# Mutations at the interface between an antibody Fv and a LigA domain protein

The target was an extradiol ring-cleavage dioxygenase LigAB LigA subunit domain-containing protein from Gammaproteobacteria.

Target sequence: MSNYKIDKIVQRIIKETQFREKLLENIDYLKELNLTNEEFNALVKAEPALLSAVGMHPILQMHYMMFRTPEIGIHVSVNDCLAIKNGDYHG

Starting Fv, with heavy (H:) and light (L:) chains each numbered sequentially: VH: EVQLVESGGGLVQPGGSLRLSCAASGYTSTAYFINWVRQAPGKGLEWVGRIYPKRGSTQYSGKFKGRFTISADTSKNTAYLQMNSLRAEDTAVYYCARSRAYPDYAMDVWGQGTLVTVSS VL: DIQMTQSPSSLSASVGDRVTITCRSSQSIPDYAGLNGLEWYQQKPGKAPKLLIYKASTLQSGVPSRFSGSGSGTDFTLTISSLQPEDFATYYCFQFQNSSGTFGQGTKVEIK

Structure prediction before any mutation:
Amino acid sequence: MSNYKIDKIVQRIIKETQFREKLLENIDYLKELNLTNEEFNALVKAEPALLSAVGMHPILQMHYMMFRTPEIGIHVSVNDCLAIKNGDYHG
Amino acid sequence: EVQLVESGGGLVQPGGSLRLSCAASGYTSTAYFINWVRQAPGKGLEWVGRIYPKRGSTQYSGKFKGRFTISADTSKNTAYLQMNSLRAEDTAVYYCARSRAYPDYAMDVWGQGTLVTVSS
Amino acid sequence: DIQMTQSPSSLSASVGDRVTITCRSSQSIPDYAGLNGLEWYQQKPGKAPKLLIYKASTLQSGVPSRFSGSGSGTDFTLTISSLQPEDFATYYCFQFQNSSGTFGQGTKVEIK
């Protein structure tokens, strides 16, 4: 199931520097984007299962996870993303 | 204008310790990395490590793991490099550099460096 | 441990020459969804390094258009199309993988 609104938000993160930087400063800025509670929670937690459940395209999920866990750089895996979010990532 | 200023360099004896500071100004985002990069006299650039201040997460070159520790005080917009058990080969100019996060990761702002000399 | 090897280690050229510097990585550098972590830096004597190119081929703002980057996989190239006197410097490639960053050893460009 696709979600055009969610995919467009990720495309803005890719393309619009000021929009991206606002979200980097405060993820709660997402509240201004007319999201359902499920959509907001998925974007805040940035977990693959939640992102899929709200219909984000798989390629954009990887971009969004790199955005939310930049410590990994361009090469992203789910285990590394979760380890970083939990403070367990050691490289 | 975004600026980084390193401080805390100086002369130290082998086996000693030193803490460098990287004071950032012109931005307050914790979502930029602060990298430490060093350069021994007449030699090339060497990446030491970085911190992502928003999460406090650190990454190090394997050569420095265990002797060097990177930290940040976000209330002061300052990153630190703690160097322990210093050796003569640690003599270098130490730079801090800000790198952007997703999508480009490039080190776009550099300080002017601070010299560390390890000598008996 | 990814190694980055630059070639040549040094070169001498005249103003107006086309200069090519290569960087070879011991492991492939990913190009994920249009992102590539290969960067080029310029350092003049006594100065901090300066970002020239990121994402292998994207020119940093304020950098002259005579600089260009290309390549993929393990082989990357920095080209200066018409060397100028102010291009006397050492050039470094850089990449980040496996939670570690690596510079190439540098290429010193001298103007005849």
């Amino acid at each position: 199931m696709s979600n055009y609104k969610i995919d467009k938000i990720v495309q803005r993160i890719i393309k619009e520097t000021q929009f991206r930087e606002k979200l980097l400063e405060n993820i709660d800025y997402l509240k201004e984007l007319n999201l359902t509670n499920e959509e907001f929670n998925a974007l805040v937690k940035a977990e693959p299962a939640l992102l899929s459940a709200v219909g984000m395209h798989p390629i954009l999920q990887m971009h969004y996870m790199m955005f939310r866990t930049p410590e990994i750089g361009i090469h992203v895996s789910v285990n590394d993303c979760l380890a970083i979010k939990n403070g367990d990532y050691h490289g | 204008e975004v600026q980084l200023v390193e401080s805390g360099g100086g002369l130290v004896q082998p086996g000693g310790s030193l803490r460098l500071s990287c004071a950032a100004s012109g931005y307050t985002s914790t979502a930029y990395f602060i990298n430490w990069v060093r350069q021994a006299p007449g030699k090339g650039l060497e990446w030491v490590g970085r911190i992502y201040p928003k999460r406090g997460s650190t990454q190090y070159s394997g050569k420095f793991k265990g002797r060097f520790t990177i930290s940040a005080d976000t209330s002061k917009n300052t990153a630190y490099l703690q160097m322990n058990s210093l050796r003569a080969e640690d003599t270098a100019v130490y730079y801090c550099a800000r790198s952007r996060a997703y999508p480009d990761y490039a080190m776009d702002v550099w300080g002017q460096g601070t010299l560390v000399t390890v000598s008996s | 441990d990814i190694q980055m090897t630059q070639s040549p280690s040094s070169l001498s050229a005249s103003v107006g020459d086309r200069v090519t510097i290569t960087c070879r990585s011991s492991q492939s550098i990913p190009d994920y969804a249009g992102l590539n972590g290969l960067e080029w830096y310029q350092q003049k004597p006594g100065k901090a390094p300066k970002l020239l190119i990121y994402k292998a081929s994207t020119l940093q703002s304020g950098v002259p258009s005579r600089f260009s980057g290309s390549g993929s996989g393990t082989d990357f190239t920095l080209t200066i199309s018409s060397l100028q006197p102010e291009d006397f410097a050492t050039y470094y490639c850089f990449q980040f993988q496996n939670s570690s960053g690596t510079f190439g050893q540098g290429t010193k460009v001298e103007i005849k």

All effects on binding were estimated from computed structures, and none was tested in an experiment.

## CDR-H3 and CDR-L1 around target R20, H63 and M66

Round 1 introduced H:Y102Q, and predicted binding was weaker. In CDR-H3, the tyrosine had rested against I14, R20, H63, M66 and F67 of the target (whose residues carry no prefix), with hydrogen bonds to R20 and H63. Glutamine bonded to the H63 backbone but packed against only R20 and F67. A broad aromatic ring probably suited this largely nonpolar patch better than a slender amide. The starting design remained the current lead.

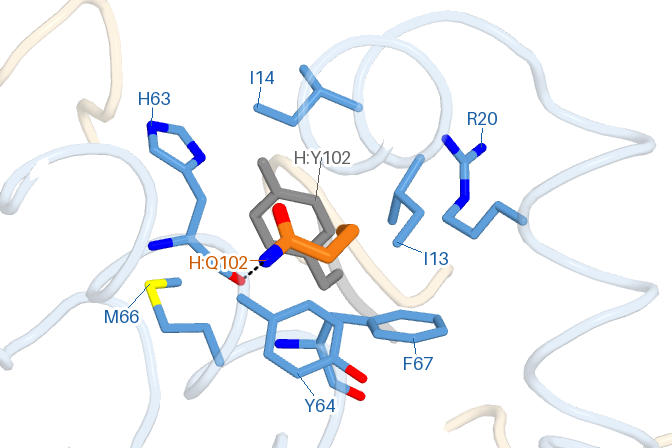
H:Y102Q near target I14, R20, H63, M66 and F67, with the old side chain gray, the new one orange and target residues blue. Dashes in these pictures mark polar contacts in a single prediction; some don't hold up in repeat predictions, and the text doesn't count them.

Round 2 paired H:Y32H with L:Y32F, giving a design more likely to bind, by the model. In CDR-H1, histidine gave up a marginal contact with E21. In CDR-L1, tyrosine had reached only M62, whereas phenylalanine met I59, M62, H63, M66 and V76. Removing the hydroxyl may have let the ring settle among these mostly hydrophobic residues, although neither mutation was tested alone. Both were carried forward.

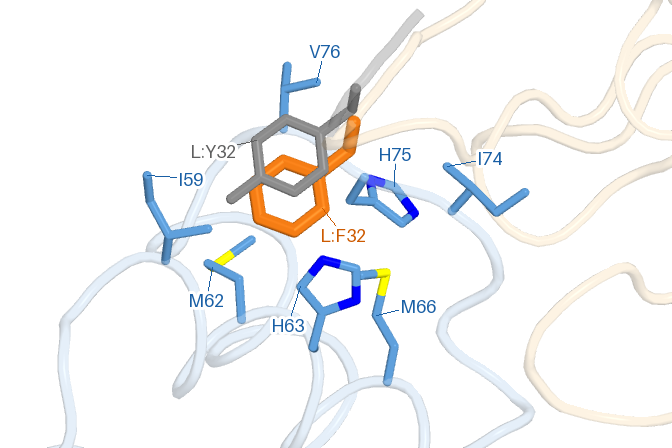
L:Y32F with target I59, M62, H63, M66 and V76.

With H:Y102K in round 3, predicted binding became much weaker, and the mutation was discarded. The model could not place the variant reliably, so its contacts were unknown. Lysine removed the ring that had spanned five target residues and would have put a positive charge near R20, either of which could have contributed.

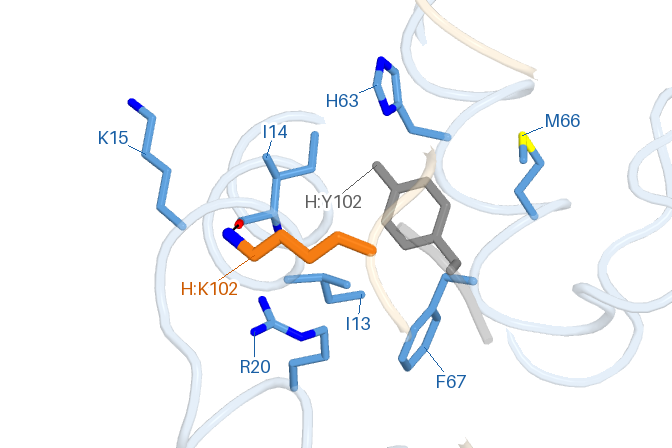
H:Y102K with target I14, R20, H63 and F67.

Round 4 combined H:A101Q and H:Y102M, leaving the Fv far less likely to bind, by the model. Glutamine exchanged alanine's P70 contact for an E21 hydrogen bond and contact with L24. Methionine retained R20, H63 and F67 but lost I14, M66 and the H63 hydrogen bond, and the Fv shifted on the target. Hydrophobicity alone may not have replaced the ring, though the two effects could not be separated. Neither mutation was kept.

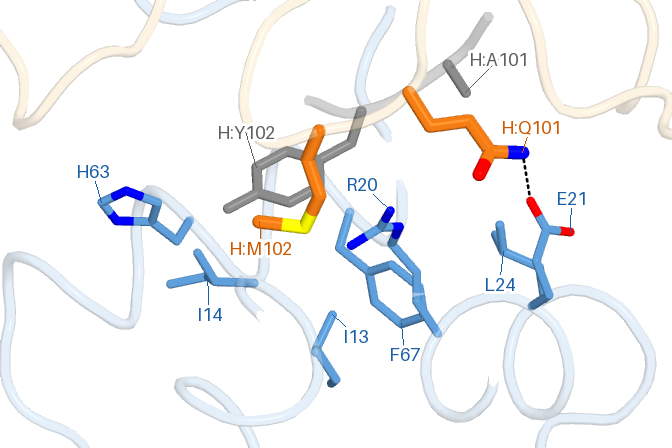
H:A101Q and H:Y102M with target R20, E21, L24, H63 and F67.

In round 5, H:P103I, H:Y105T and L:Q97L together strengthened predicted binding. Isoleucine kept proline's contact with R20 and added I14, while threonine gave up tyrosine's contacts with P70, G73 and I74. In CDR-L3, leucine reached I74 where glutamine had lacked a stable partner. Elsewhere, H:D104 formed a salt bridge with R20, and H:T30 and H:H32 gained hydrogen bonds to E25 and E21, respectively, while H:K54 and H:S57 each lost one. The gains plausibly outweighed the losses, but no single mutation could be credited. All three entered the current lead.

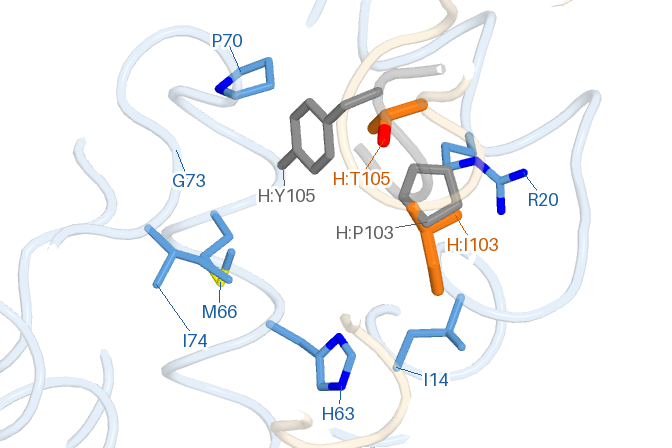
H:P103I and H:Y105T with target I14, R20, P70, G73 and I74.

Round 6 tested L:P30F, which made the design more likely to bind, by the model, and was retained. Proline had grazed I74, and phenylalanine made no persistent target contact, so local packing did not explain the gain. H:Y102, however, traded its H63 contacts for packing against P70 and backbone hydrogen bonds with P70 and I74. Replacing the rigid proline may have acted indirectly through loop shape.

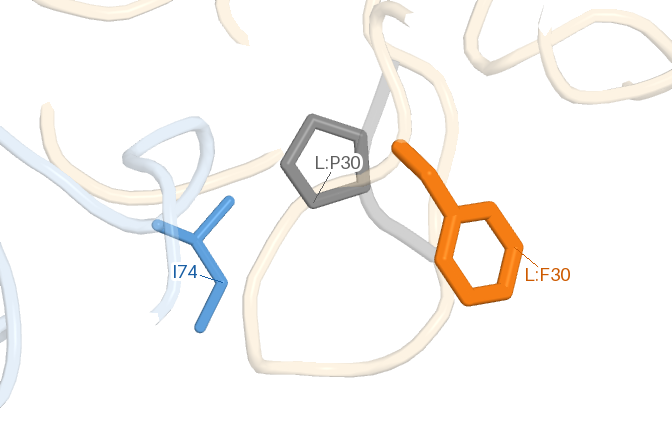
L:P30F with target I74.

## CDR-H1 at target E21 and E25, and CDR-L3 at target H75

Round 7 made H:T30R, and predicted binding fell sharply. The threonine backbone had hydrogen-bonded to E25, whereas arginine only brushed that residue despite its complementary charge. H:R50 and H:K54 also lost their bonds to the backbones of E71 and E25. The long side chain may have disturbed the local fit, and threonine was kept.

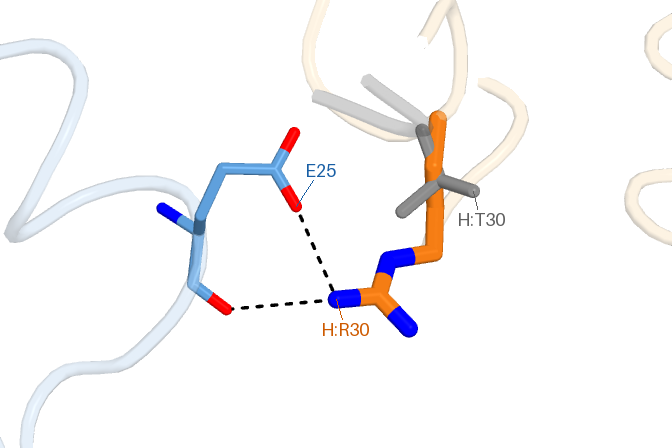
H:T30R with target E25.

L:N98F, in round 8, left the Fv much less likely to bind, by the model. Asparagine had paired backbone to backbone with H75, touched V76 and hydrogen-bonded to the S77 backbone. Phenylalanine merely lay against H75. This stretch of target loop offered exposed backbone groups, which apparently suited a small amide better than a bulky ring. The current lead was unchanged.

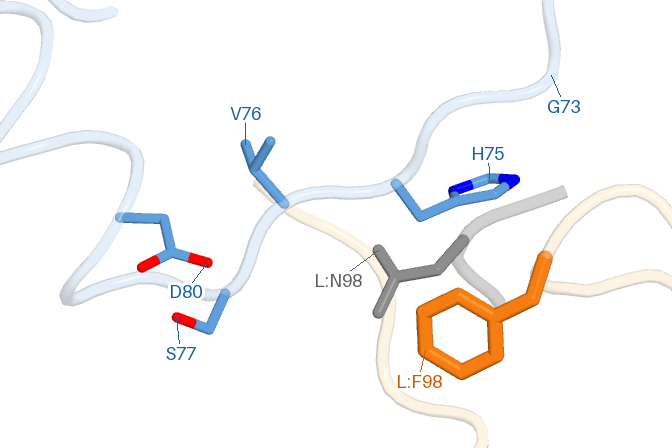
L:N98F with target H75, V76, S77 and D80.

Round 9 brought H:H32K and L:L97W, with much weaker predicted binding. Lysine turned histidine's hydrogen bond to E21 into a salt bridge, but H:R100 lost its own bridge to that glutamate. Tryptophan kept leucine's contact with H75 and lost V76. Competition for E21 or excess bulk in CDR-L3 could have been responsible, and both mutations were dropped.

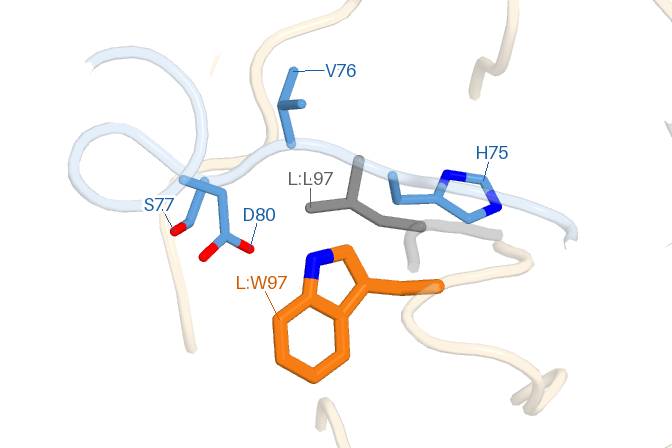
L:L97W with target H75, V76, S77 and D80.

## Contacts around target R20 and the I74–V76 loop

By the model, H:I103G with L:L35F in round 10 made binding far less likely. Isoleucine had packed against R20 and I74, while glycine barely reached R20. In CDR-L1, phenylalanine met H63 in place of leucine's faint contacts with I74 and H75. Glycine probably removed useful nonpolar surface and loosened CDR-H3, though its share of the loss was not isolated. The pair was set aside.

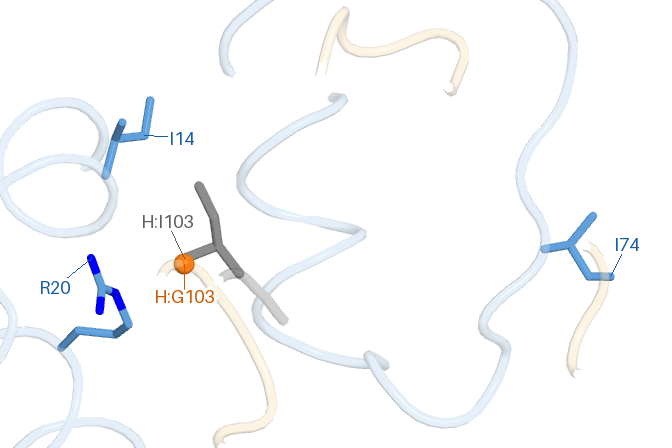
H:I103G with target I14, R20 and I74.

Round 11 combined H:S29D, H:F33Y and L:D31N, and predicted binding was far weaker. No dependable arrangement of the complex emerged. In the current lead, H:S29 hydrogen-bonded to E25, H:F33 lay against E71, and L:D31 contacted I74 through V76 with a hydrogen bond to H75. Repulsion between the new aspartate and E25 was one possible cause, but the added hydroxyl or the lost light-chain charge could also have mattered. None was retained.

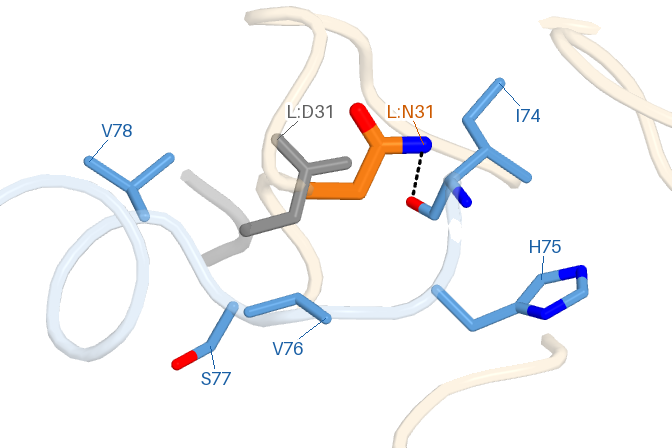
L:D31N with target I74, H75 and V76.

In round 12, L:F32N alone greatly weakened predicted binding and was rejected. Phenylalanine had by then been nestled among M62, H63, M66, I74, V76, V78 and C81, with a backbone hydrogen bond to V76. Asparagine only skimmed V76, S77 and V78. The Fv moved, and heavy-chain hydrogen bonds to E21, E25 and E71 disappeared, suggesting that the ring in this hydrophobic pocket helped position the whole binder.

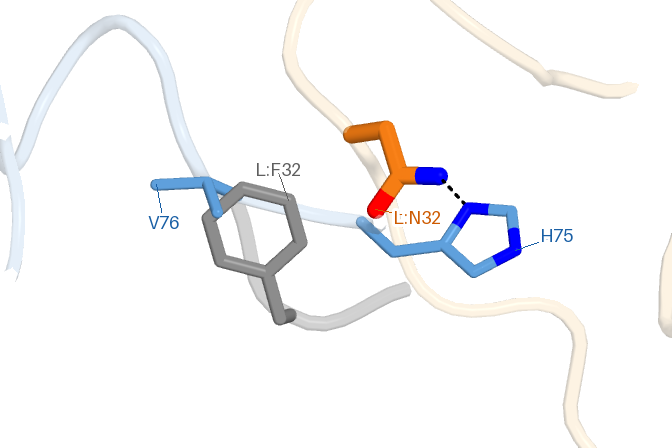
L:F32N with target H75 and V76, the previous binder superimposed on the new pose.

The round 13 design, carrying H:I103D and L:F96S, was much less likely to bind, by the model. Aspartate formed a salt bridge with R20 but gave up isoleucine's packing against R20 and I74. Light-chain position 96 had only a glancing contact with H75 before and after, while H:A31, H:H32 and H:R50 lost interactions elsewhere. The new charge pair may have been a poor exchange for nonpolar contact, or serine may have left CDR-L3 less well supported. The current lead stood.

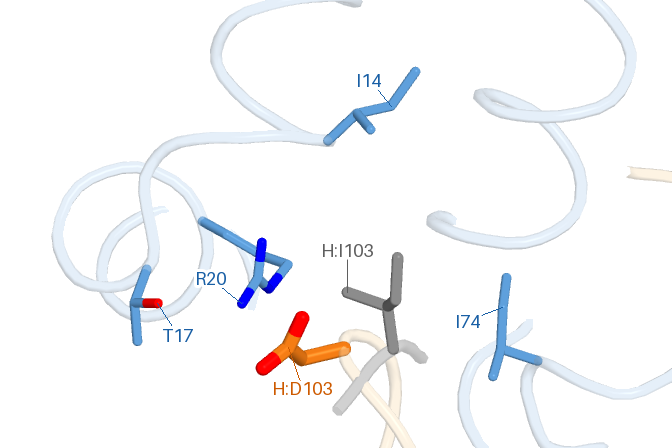
H:I103D with target I14, T17, R20 and I74.

## CDR-L3 at target V76 and S77, and the heavy-chain loops

Round 14 introduced L:L97H, and predicted binding was stronger. Leucine had contacted H75 and V76, whereas histidine lay against V76 and S77. A compact, polar ring may have better matched a surface made of valine and serine. The heavy chain also adjusted: H:T30 gained another hydrogen bond to E25, H:K54 met L24, and H:F33 reached P70 as H:A101 and H:Y102 left it. The mutation joined the current lead.

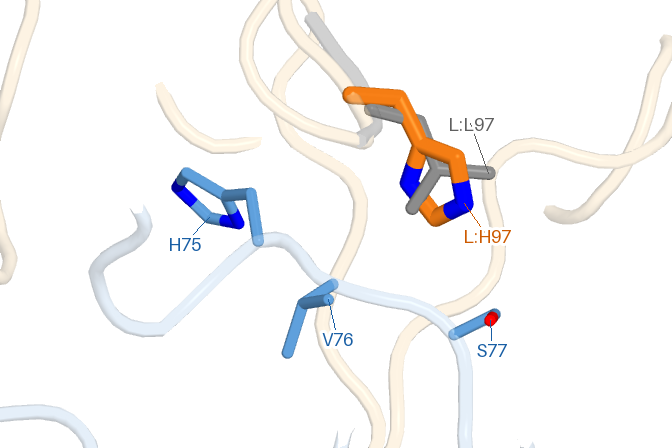
L:L97H with target H75, V76 and S77.

H:Y52N and L:F96M followed in round 15 and made binding far less likely, by the model. The CDR-H2 tyrosine had rested on P70, and the light-chain phenylalanine had scarcely touched H75. The variant's placement was too uncertain to assign new contacts. Aromatic rings often pack well against proline, so that loss may have mattered, as may a structural role for L:F96. Both original residues stayed.

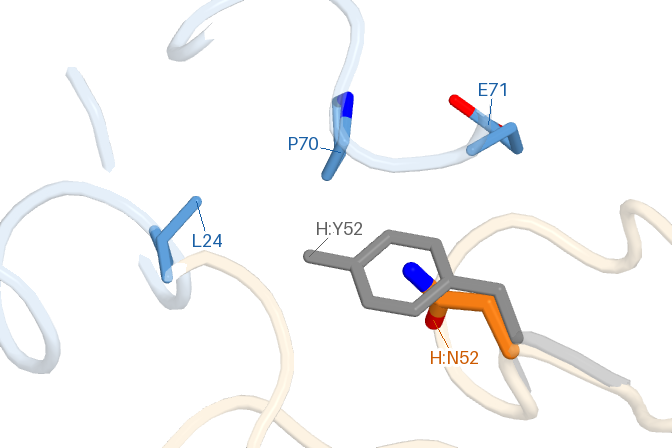
H:Y52N with target L24, P70 and E71, the variant superimposed on the earlier design's pose.

Round 16 joined H:S29Y to two reversions, H:H32Y and L:H97L, and predicted binding dropped steeply. H:Y29 lost serine's hydrogen bond to E25, and neighboring H:T30 lost both of its bonds to that residue. H:Y32 still bonded to E21, and leucine added H75 to the contacts with V76 and S77. Disruption around E25 was a plausible cause, alongside the reversal of the round 14 gain. All three mutations were discarded.

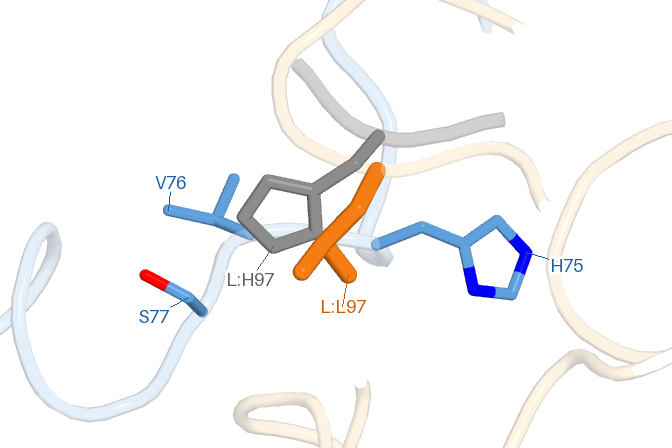
L:H97L with target H75, V76 and S77.

With H:Y102T in round 17, the Fv was much less likely to bind, by the model, and the mutation was not adopted. Tyrosine had contacted R20, M66, F67, G73 and I74 and hydrogen-bonded to the backbones of H63 and I74. The threonine variant yielded no trustworthy binding geometry. Its short, branched side chain presumably could not span this surface, despite also carrying a hydroxyl.

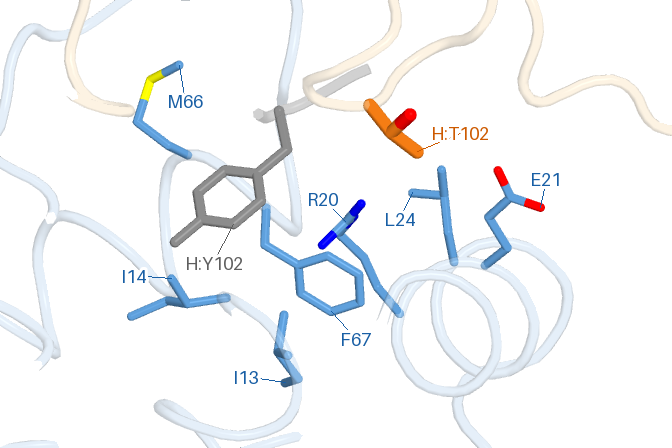
H:Y102T with target I14, R20, M66 and F67.

## The whole interface

The best design was that of round 14, carrying H:Y32H, H:P103I, H:Y105T, L:P30F, L:Y32F and L:Q97H relative to the start. Its predicted binding was far stronger than that of the starting Fv, and its interface was modeled with confidence.

Final sequences: VH: EVQLVESGGGLVQPGGSLRLSCAASGYTSTAHFINWVRQAPGKGLEWVGRIYPKRGSTQYSGKFKGRFTISADTSKNTAYLQMNSLRAEDTAVYYCARSRAYIDTAMDVWGQGTLVTVSS VL: DIQMTQSPSSLSASVGDRVTITCRSSQSIFDFAGLNGLEWYQQKPGKAPKLLIYKASTLQSGVPSRFSGSGSGTDFTLTISSLQPEDFATYYCFQFHNSSGTFGQGTKVEIK

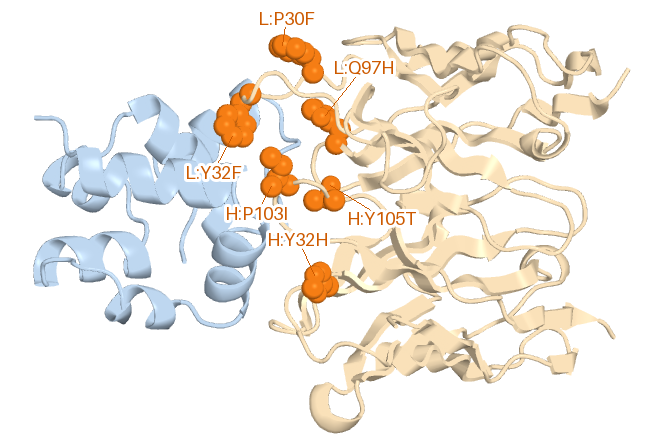
The final complex, with the target pale blue, the binder pale orange and side chains that differ from the start as orange spheres.

The predictions favored two aromatic anchors: tyrosine at H:102 against R20, M66 and F67, and phenylalanine at L:32 in the pocket lined by M62, M66, I74 and V76. Along the H75–S77 loop, they preferred histidine to leucine at L:97 and a hydrogen-bonding asparagine at L:98. Phenylalanine at L:30 helped without steady target contact. Evidence for a nonpolar isoleucine at H:103 and an aromatic H:Y52 against P70 came only from combined mutations.

Around these positions, the favored design met E25 with the small hydroxyl residues H:S29 and H:T30, E21 with H:H32 and H:R100, R20 with H:D104, and E71 with H:R55. The predictions disfavored nonaromatic replacements for either anchor and bulky residues at the hydrogen-bonding positions H:30 and L:98. Designs that gained a salt bridge while losing existing packing or another bridge also fared poorly in the model.